An arginine on one helix of the target, a minor capsid protein, stood out among the site's aromatic and aliphatic side chains. The starting three-helix minibinder met it with a cluster of acidic residues.

Target sequence: MSVFDYNRSRTTVDRLFHKFGQSGTLIRTSNSGSSWDPDVTNDTYPCQLVVLSYSAKDIDGTLIKSGDKQVYVSPIGLKIEPETTDKLIIHGKENTIVSVLEFRPADPVVYYECQCRL

Starting binder: RRRILRLIALLLRLARAIIRYRSGSERRAKRLRRLFRRIYREFRGDPSLDDDDAFDAVEEAIDEVLDED

Folding the sequences together gives this model.
Amino acid sequence: MSVFDYNRSRTTVDRLFHKFGQSGTLIRTSNSGSSWDPDVTNDTYPCQLVVLSYSAKDIDGTLIKSGDKQVYVSPIGLKIEPETTDKLIIHGKENTIVSVLEFRPADPVVYYECQCRL
Amino acid sequence: RRRILRLIALLLRLARAIIRYRSGSERRAKRLRRLFRRIYREFRGDPSLDDDDAFDAVEEAIDEVLDED
């Protein structure tokens, strides 16, 4: 094999998330109406997560706050890409996605890293 | 080529964090770090080894350390 297939990496990450992670739900709110007459829709997307804590070193000198969760999200089975303002349900509690980093050295994306805040 | 090395580094960060957060085993986290550092150094310094070789070694190290949980 002369060309590395990042589907391999994506699959390995998803396996880790199923073995050691948990189920979660991504919520995207949209408004097809106006601000004075809204037509709000909340779409839900099941996903596989690994929920970690930021270290004290990560918090020092950054925009990461105490209590923020470092949440890795598997792209497999996820029909949308996480964005800031999306919500993640973690342990039955709604968190706001504050930032999203993706690891995509080529296609496809291997995983998302979401900074989440209650 | 540099993309696979970045993937290896990020996988190490993720796997170490999982071990520490879920199992609390500093010994396993240190072992995984040593394995990944060796893999990273070997494949960075040897252009005859391809990306699949590097990822095979990474998967083996992850399975060896994490599957013990």
């Amino acid at each position: 094999m002369s060309v590395f297939d990042y589907n391999r990496s994506r699959t390995t990450v998803d396996r880790l998330f199923h073995k050691f992670g948990q189920s979660g739900t991504l919520i995207r709110t949209s408004n097809s109406g106006s601000s004075w007459d809204p037509d709000v829709t909340n779409d839900t997307y099941p996903c596989q997560l690994v929920v970690l804590s930021y270290s004290a070193k990560d918090i020092d000198g950054t925009l990461i706050k105490s209590g923020d969760k470092q949440v890795y999200v598997s792209p497999i089975g996820l029909k949308i890409e996480p964005e800031t303002t999306d919500k993640l349900i973690i342990h039955g509690k709604e968190n706001t996605i504050v930032s999203v980093l993706e690891f995509r050295p080529a296609d496809p994306v291997v995983y998302y890293e979401c900074q989440c805040r209650l | 080529r540099r993309r696979i090395l970045r993937l290896i580094a990020l996988l190490l960060r993720l796997a170490r964090a999982i071990i520490r957060y879920r199992s609390g085993s500093e010994r396993r986290a240190k072992r995984l770090r040593r394995l990944f550092r060796r893999i990273y150094r070997e494949f960075r310094g040897d252009p005859s080894l391809d990306d699949d070789d590097a990822f095979d070694a990474v998967e083996e190290a992850i399975d060896e350390v994490l599957d013990e949980d």

Every structure and every effect on binding described here was computed rather than measured. Each step was compared with the parent sequence, the best design up to that point, and its substitutions were discarded unless stated otherwise.

## Step 1: Y21L and D50L

Binder Y21, in helix 1, rested against target L52, while loop residue D50 had no stable partner. With Y21L and D50L applied, predicted binding was reduced. No reliable pose emerged. Leucine may have covered L52 less well than the ring, though the two substitutions could not be separated.

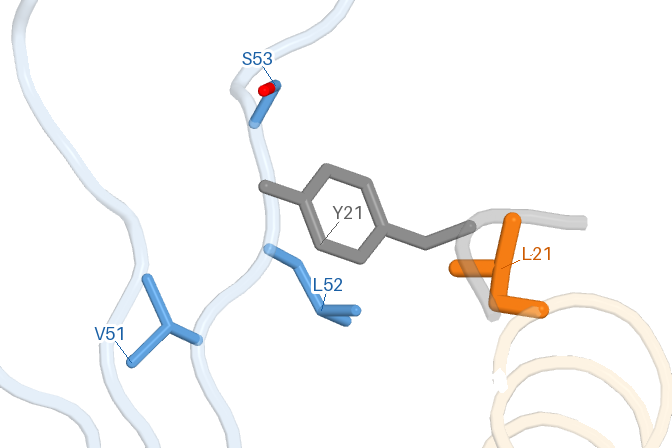
Y21L, with the old side chain gray, the new one orange, and target V51, L52 and S53 blue. Throughout, dashed lines are the polar contacts of just the one model drawn; the text follows the consensus of the predictions, so the two can differ.

## Step 2: I4L and E59P

Binder I4, in helix 1, touched target F4, and E59, in helix 3, formed a salt bridge with that arginine, target R8. Built into the parent sequence, I4L and E59P loosened modelled binding. The pose was uncertain, but proline lacks both a charge and a backbone NH, so it may have cost the bridge and disturbed the helix.

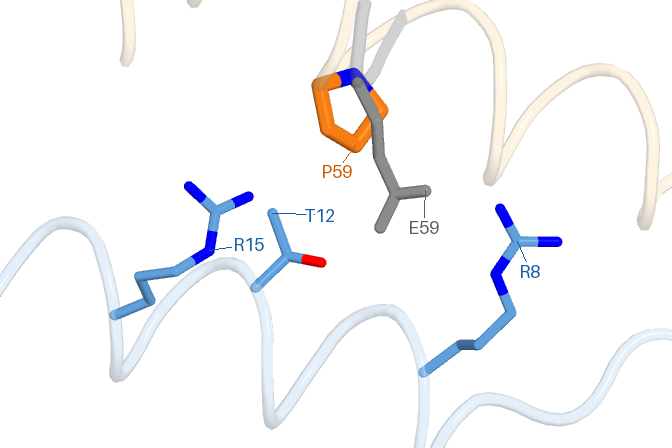
E59P laid onto the parent pose, beside target R8, T12 and R15.

## Step 3: R6K and L14K

In binder helix 1, R6 lay against target F103 and L14 against target F17. Were the binder to take on R6K and L14K, the expected result would be a loss of binding. The variant could not be placed reliably. Lysine at position 14 plausibly brought a charge onto a hydrophobic surface.

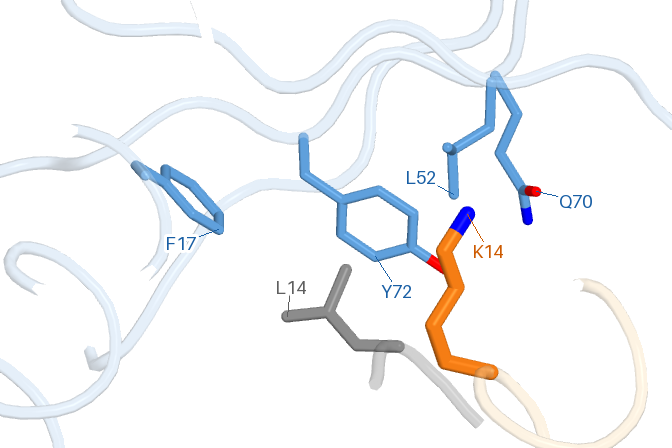
L14K laid onto the parent pose, near target F17, L52, Q70 and Y72.

## Step 4: D51I and L66D

Near opposite ends of binder helix 3, D51 touched target F4 and L66 touched target F20. For D51I with L66D, computed binding went down. There was no dependable structure to inspect, but aspartate seemed a poor replacement for leucine beside an aromatic ring.

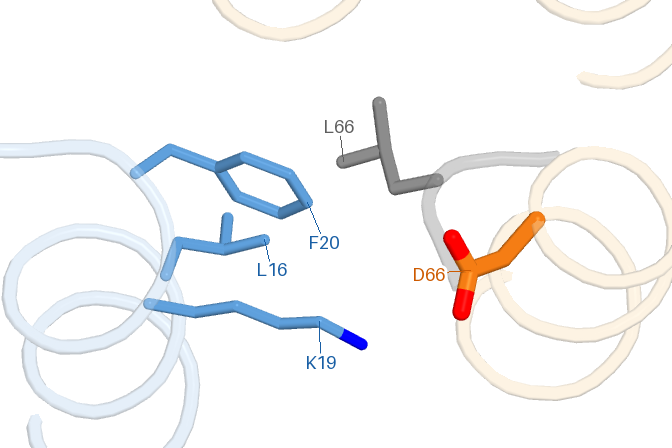
L66D overlaid on the parent pose, with target L16, K19 and F20.

## Step 5: R3I and D51F

The binder was altered by R3I and D51F. Its R3, early in helix 1, had touched target P105 and hydrogen-bonded to that residue's backbone, while D51 had met target F4. Its predicted grip loosened. The pose was unresolved, leaving a lost hydrogen bond or crowding by the new ring as possible causes.

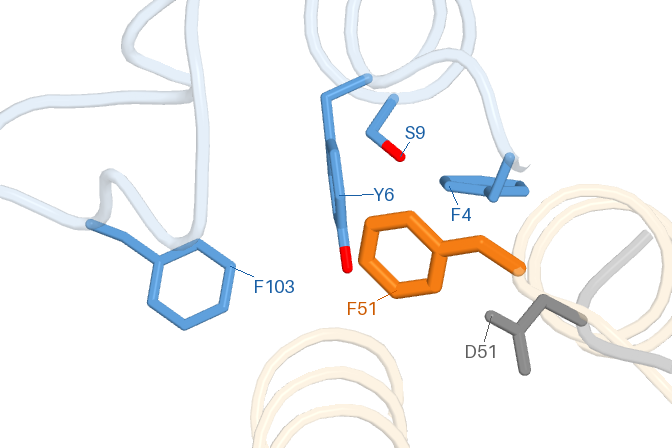
D51F overlaid on the parent pose, among target F4, Y6, S9 and F103.

## Step 6: L14G and E59R

Binder L14 leaned on target F17, and E59 paired with target R8. With L14G and E59R applied, modelled binding weakened. No trustworthy pose resulted. Either could have contributed: glycine removes a packing side chain and destabilizes helices, and arginine would face a like charge.

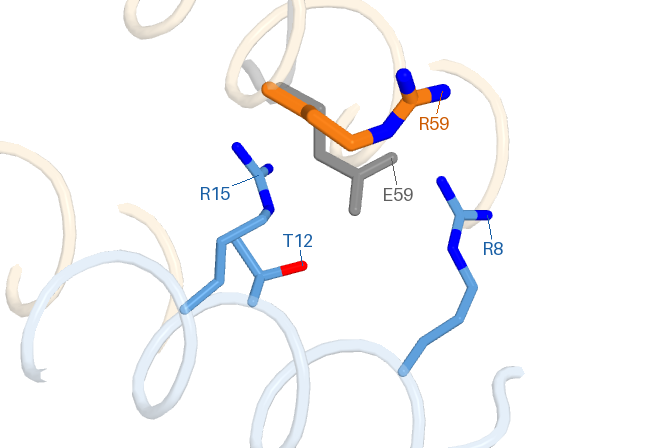
E59R laid onto the parent pose, near target R8, T12 and R15.

## Step 7: L10I and F55Y

Binder L10, in helix 1, touched target Y111, while F55, in helix 3, sat among target F4, R8, S9 and T12. Introduced together, L10I and F55Y greatly tightened predicted binding, and both were carried forward.

I10 reached target F103 as well as Y111. Y55 kept the ring's packing against F4, R8 and S9 and hydrogen-bonded to T12, suggesting that tyrosine suited this partly polar patch. Neighbouring contacts also changed: binder L14 traded target F17 for Y111, and binder I18 picked up F17. Neither substitution could be credited alone.

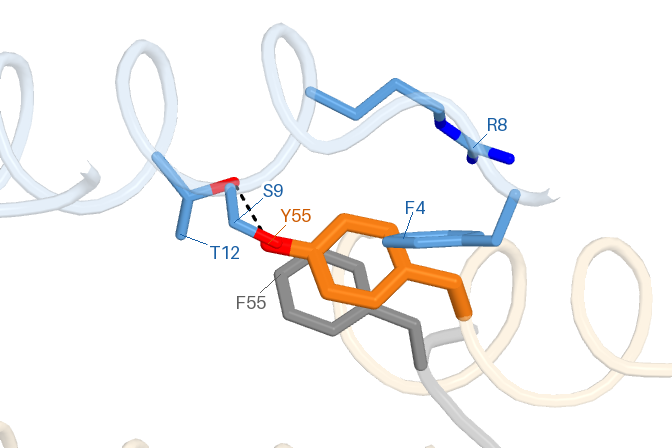
F55Y with target F4, R8, S9 and T12.

## Step 8: D56R and E59T

Binder D56 and E59, both in helix 3, formed salt bridges with target R8. Adopting D56R and E59T would, by prediction, bring a loss of binding. R56 found no steady partner, and T59 hydrogen-bonded to target T12, apparently too little to replace the charge pairing.

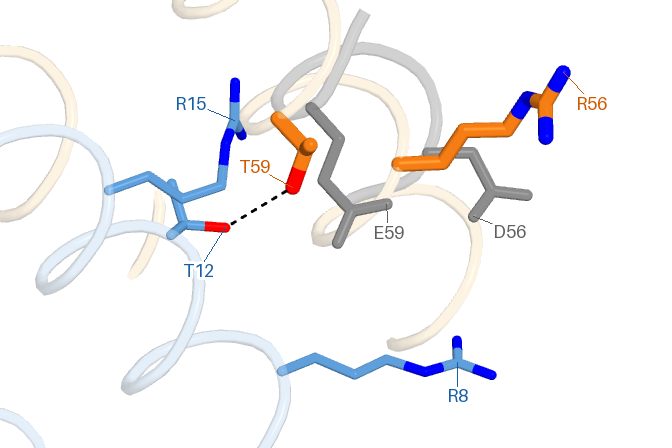
E59T and D56R with target R8, T12 and R15.

## Step 9: I10F and R22L

Binder I10 contacted target F103 and Y111. R22, late in helix 1, now lay along target F20, V50 and L52 and hydrogen-bonded to the V51 backbone. For I10F with R22L, computed binding fell.

The binder shifted, with F10 meeting target V13, F17, Y72 and Y111, and L22 keeping only F20. The bulkier ring may have displaced the helix, and leucine could not supply arginine's hydrogen bond.

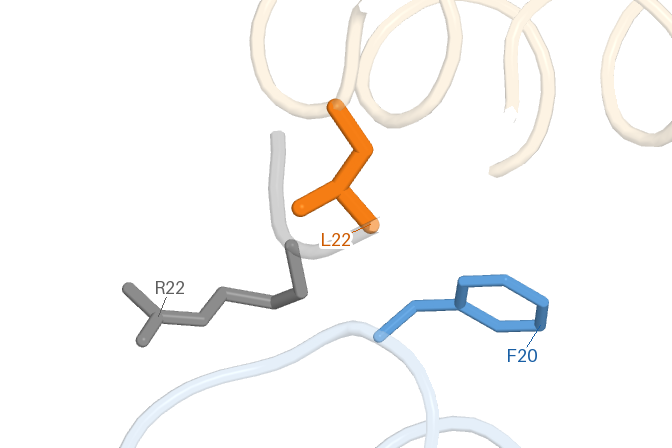
R22L beside target F20, with the old binder laid onto the new pose.

## Step 10: R22F and K30R

The binder was altered by R22F, replacing the arginine that spanned target F20 and the V50 to L52 strand, and by K30R, at a helix 2 position without stable target contact. Its modelled grip loosened sharply. No pose was dependable, but as in step 9, a hydrophobic side chain seemed an inadequate stand-in for R22.

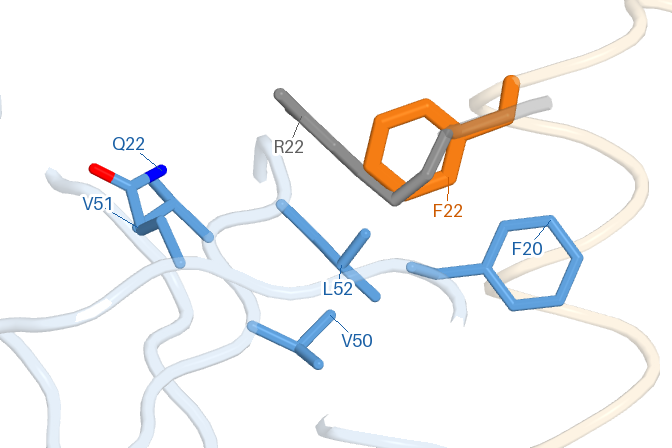
R22F with target F20, Q22, V50, V51 and L52.

## Step 11: I10R and A17L

In binder helix 1, I10 sat against target F103 and Y111, and A17 grazed target L52. With I10R and A17L applied, predicted binding was greatly reduced. R10 kept both aromatic partners, L17 only brushed target L52 and Y72, and binder R22 moved its hydrogen bond from the target backbone at V51 to F20. Partly burying a charge at position 10 may have been costly.

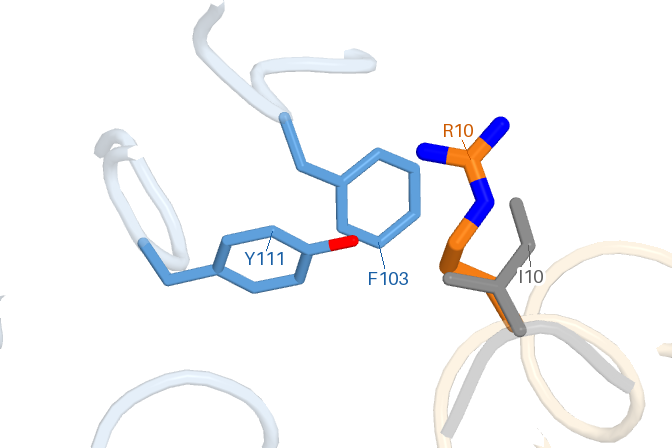
I10R with target F103 and Y111.

## Step 12: D63W

Binder D63, in helix 3, formed a salt bridge with target R15. Engineered into the parent sequence, D63W loosened computed binding. Tryptophan lay against target R15 and L16, and several other contacts rearranged. This lone substitution suggested that charge pairing was worth more here than added bulk.

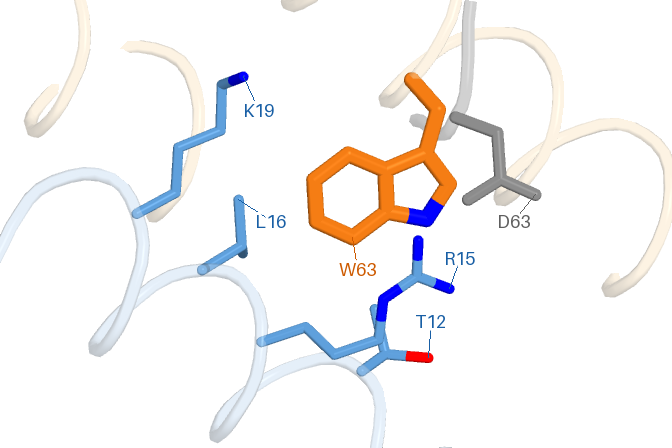
D63W with target T12, R15, L16 and K19.

## Step 13: R3P

By now binder R3 only skimmed target Y6. Were the binder to take on R3P, the expected result would be improved binding, and so the substitution was kept. P3 skimmed Y6 too, so the contacts did not explain the gain. Proline is generally better tolerated in a helix's first turn than in its middle.

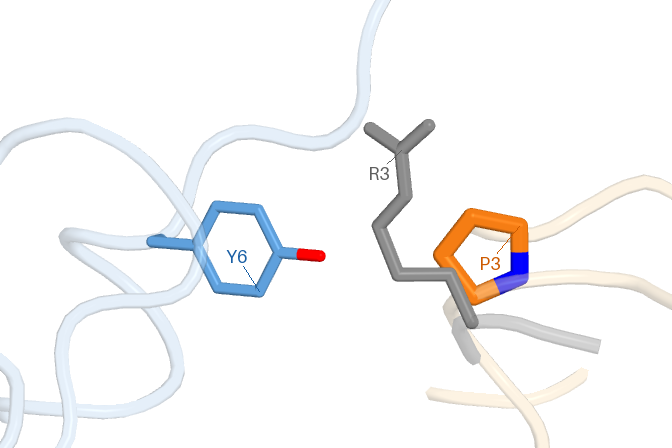
R3P beside target Y6.

## Step 14: I4F and R22V

Binder I4 touched target F4, while R22 engaged target F20 and the strand around V51. For I4F with R22V, predicted binding dropped steeply. The new phenylalanine still met target F4, but V22 scarcely reached F20 and lost the strand, which seemed the likelier cause.

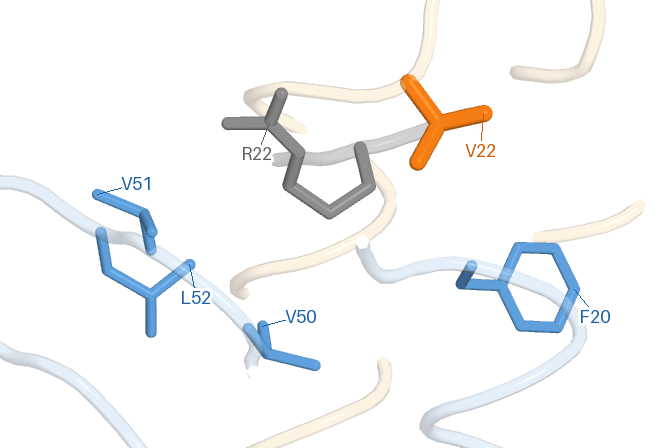
R22V with target F20, V50, V51 and L52.

## Step 15: D50S and D56L

The binder was altered by D50S, at a loop residue that grazed target M1, and D56L, at a salt-bridge partner of target R8. Its computed grip became much looser. S50 had no stable contact and L56 only brushed R8, again pointing to the value of an acid at position 56.

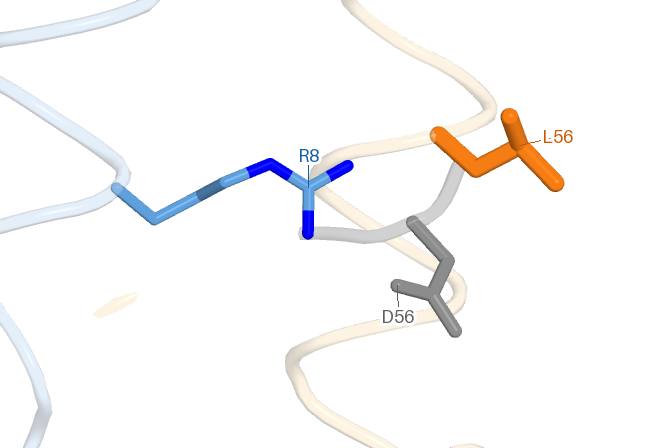
D56L beside target R8.

## Step 16: R22P and D52R

Binder R22 held target F20 and the nearby strand, and D52, in helix 3, paired with target R8. With R22P and D52R applied, modelled binding was far weaker. The pose moved, P22 made no steady contact, and R52 touched target M1 and hydrogen-bonded to target S2. Those contacts presumably could not offset the lost salt bridge and strand interactions.

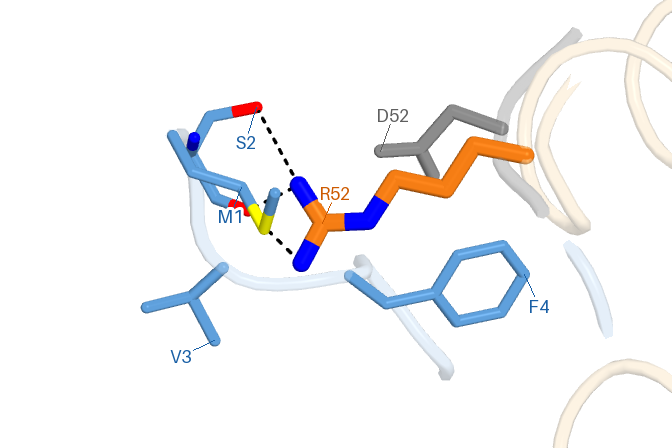
D52R with target M1, S2, V3 and F4, the old binder laid onto the new pose.

## Step 17: A17M and D56M

Binder A17 lightly touched target L52, and D56 bridged to target R8. Built into the parent sequence, A17M and D56M greatly loosened predicted binding. The placement was uncertain. Losing the acid fitted steps 8 and 15, although crowding at position 17 was also possible.

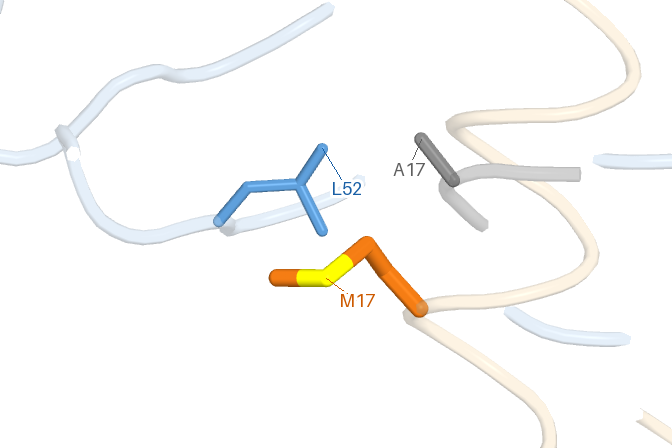
A17M beside target L52.

## Step 18: I4M and E68A

Binder I4 rested on target F4, while E68, at the end of helix 3, had no stable partner. Taking on I4M and E68A would, by prediction, improve binding, and both were retained. M4 still met F4 and A68 remained unengaged, so the contacts left the gain unexplained. Flexible methionine may have fitted the ring better, but neither substitution was tested alone.

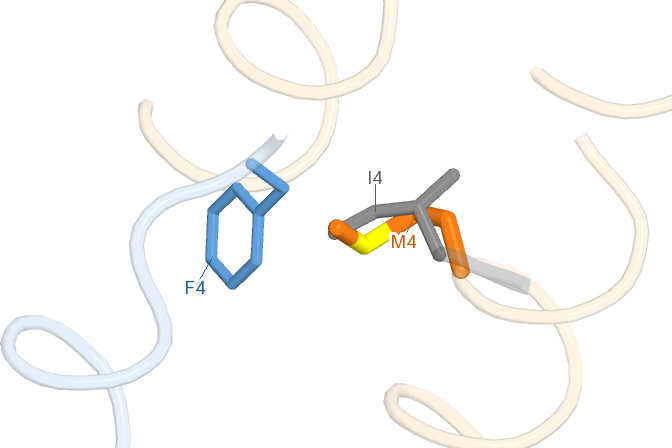
I4M beside target F4.

## What the predictions favored

The best design carried R3P, I4M, L10I, F55Y and E68A. Its interface was confidently modelled, and its predicted binding far exceeded that of the start.

Final binder: RRPMLRLIAILLRLARAIIRYRSGSERRAKRLRRLFRRIYREFRGDPSLDDDDAYDAVEEAIDEVLDAD

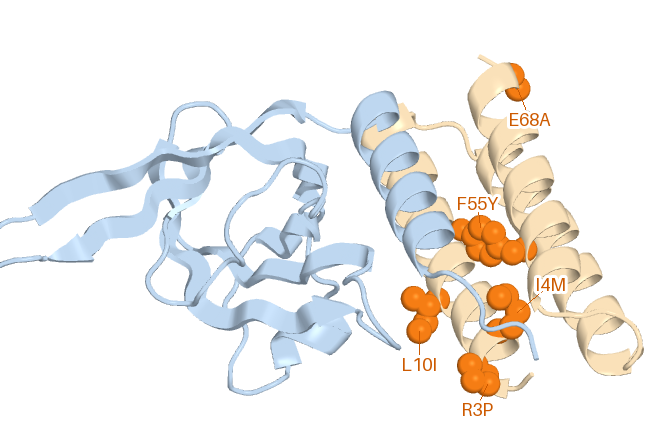
The final complex, with the target pale blue, the binder pale orange, and side chains that differ from the start as orange spheres.

Along binder helix 1, the predictions favored medium-sized hydrophobic side chains: M4 and L7 against target F4, I10 against F103 and Y111, L14 against V13, Y72 and Y111, and I18 against F17, F20 and V50. Further along, they favored aromatic Y21 on target L52, and R22, which could both pack and hydrogen-bond to the target's V51 backbone.

On binder helix 3, they favored acids at 52, 56 and 59 around target R8, and at 63 opposite target R15. Binder Y55 combined ring packing with a hydrogen bond to target T12, and hydrophobic L66 covered target L16 and F20.

The predictions argued against replacing binder R22, removing those acids, placing proline mid-helix, or putting charges at binder positions 10, 14 and 66. Most of these cautions were inferred from paired substitutions, and only the one for D63 rested on a single change.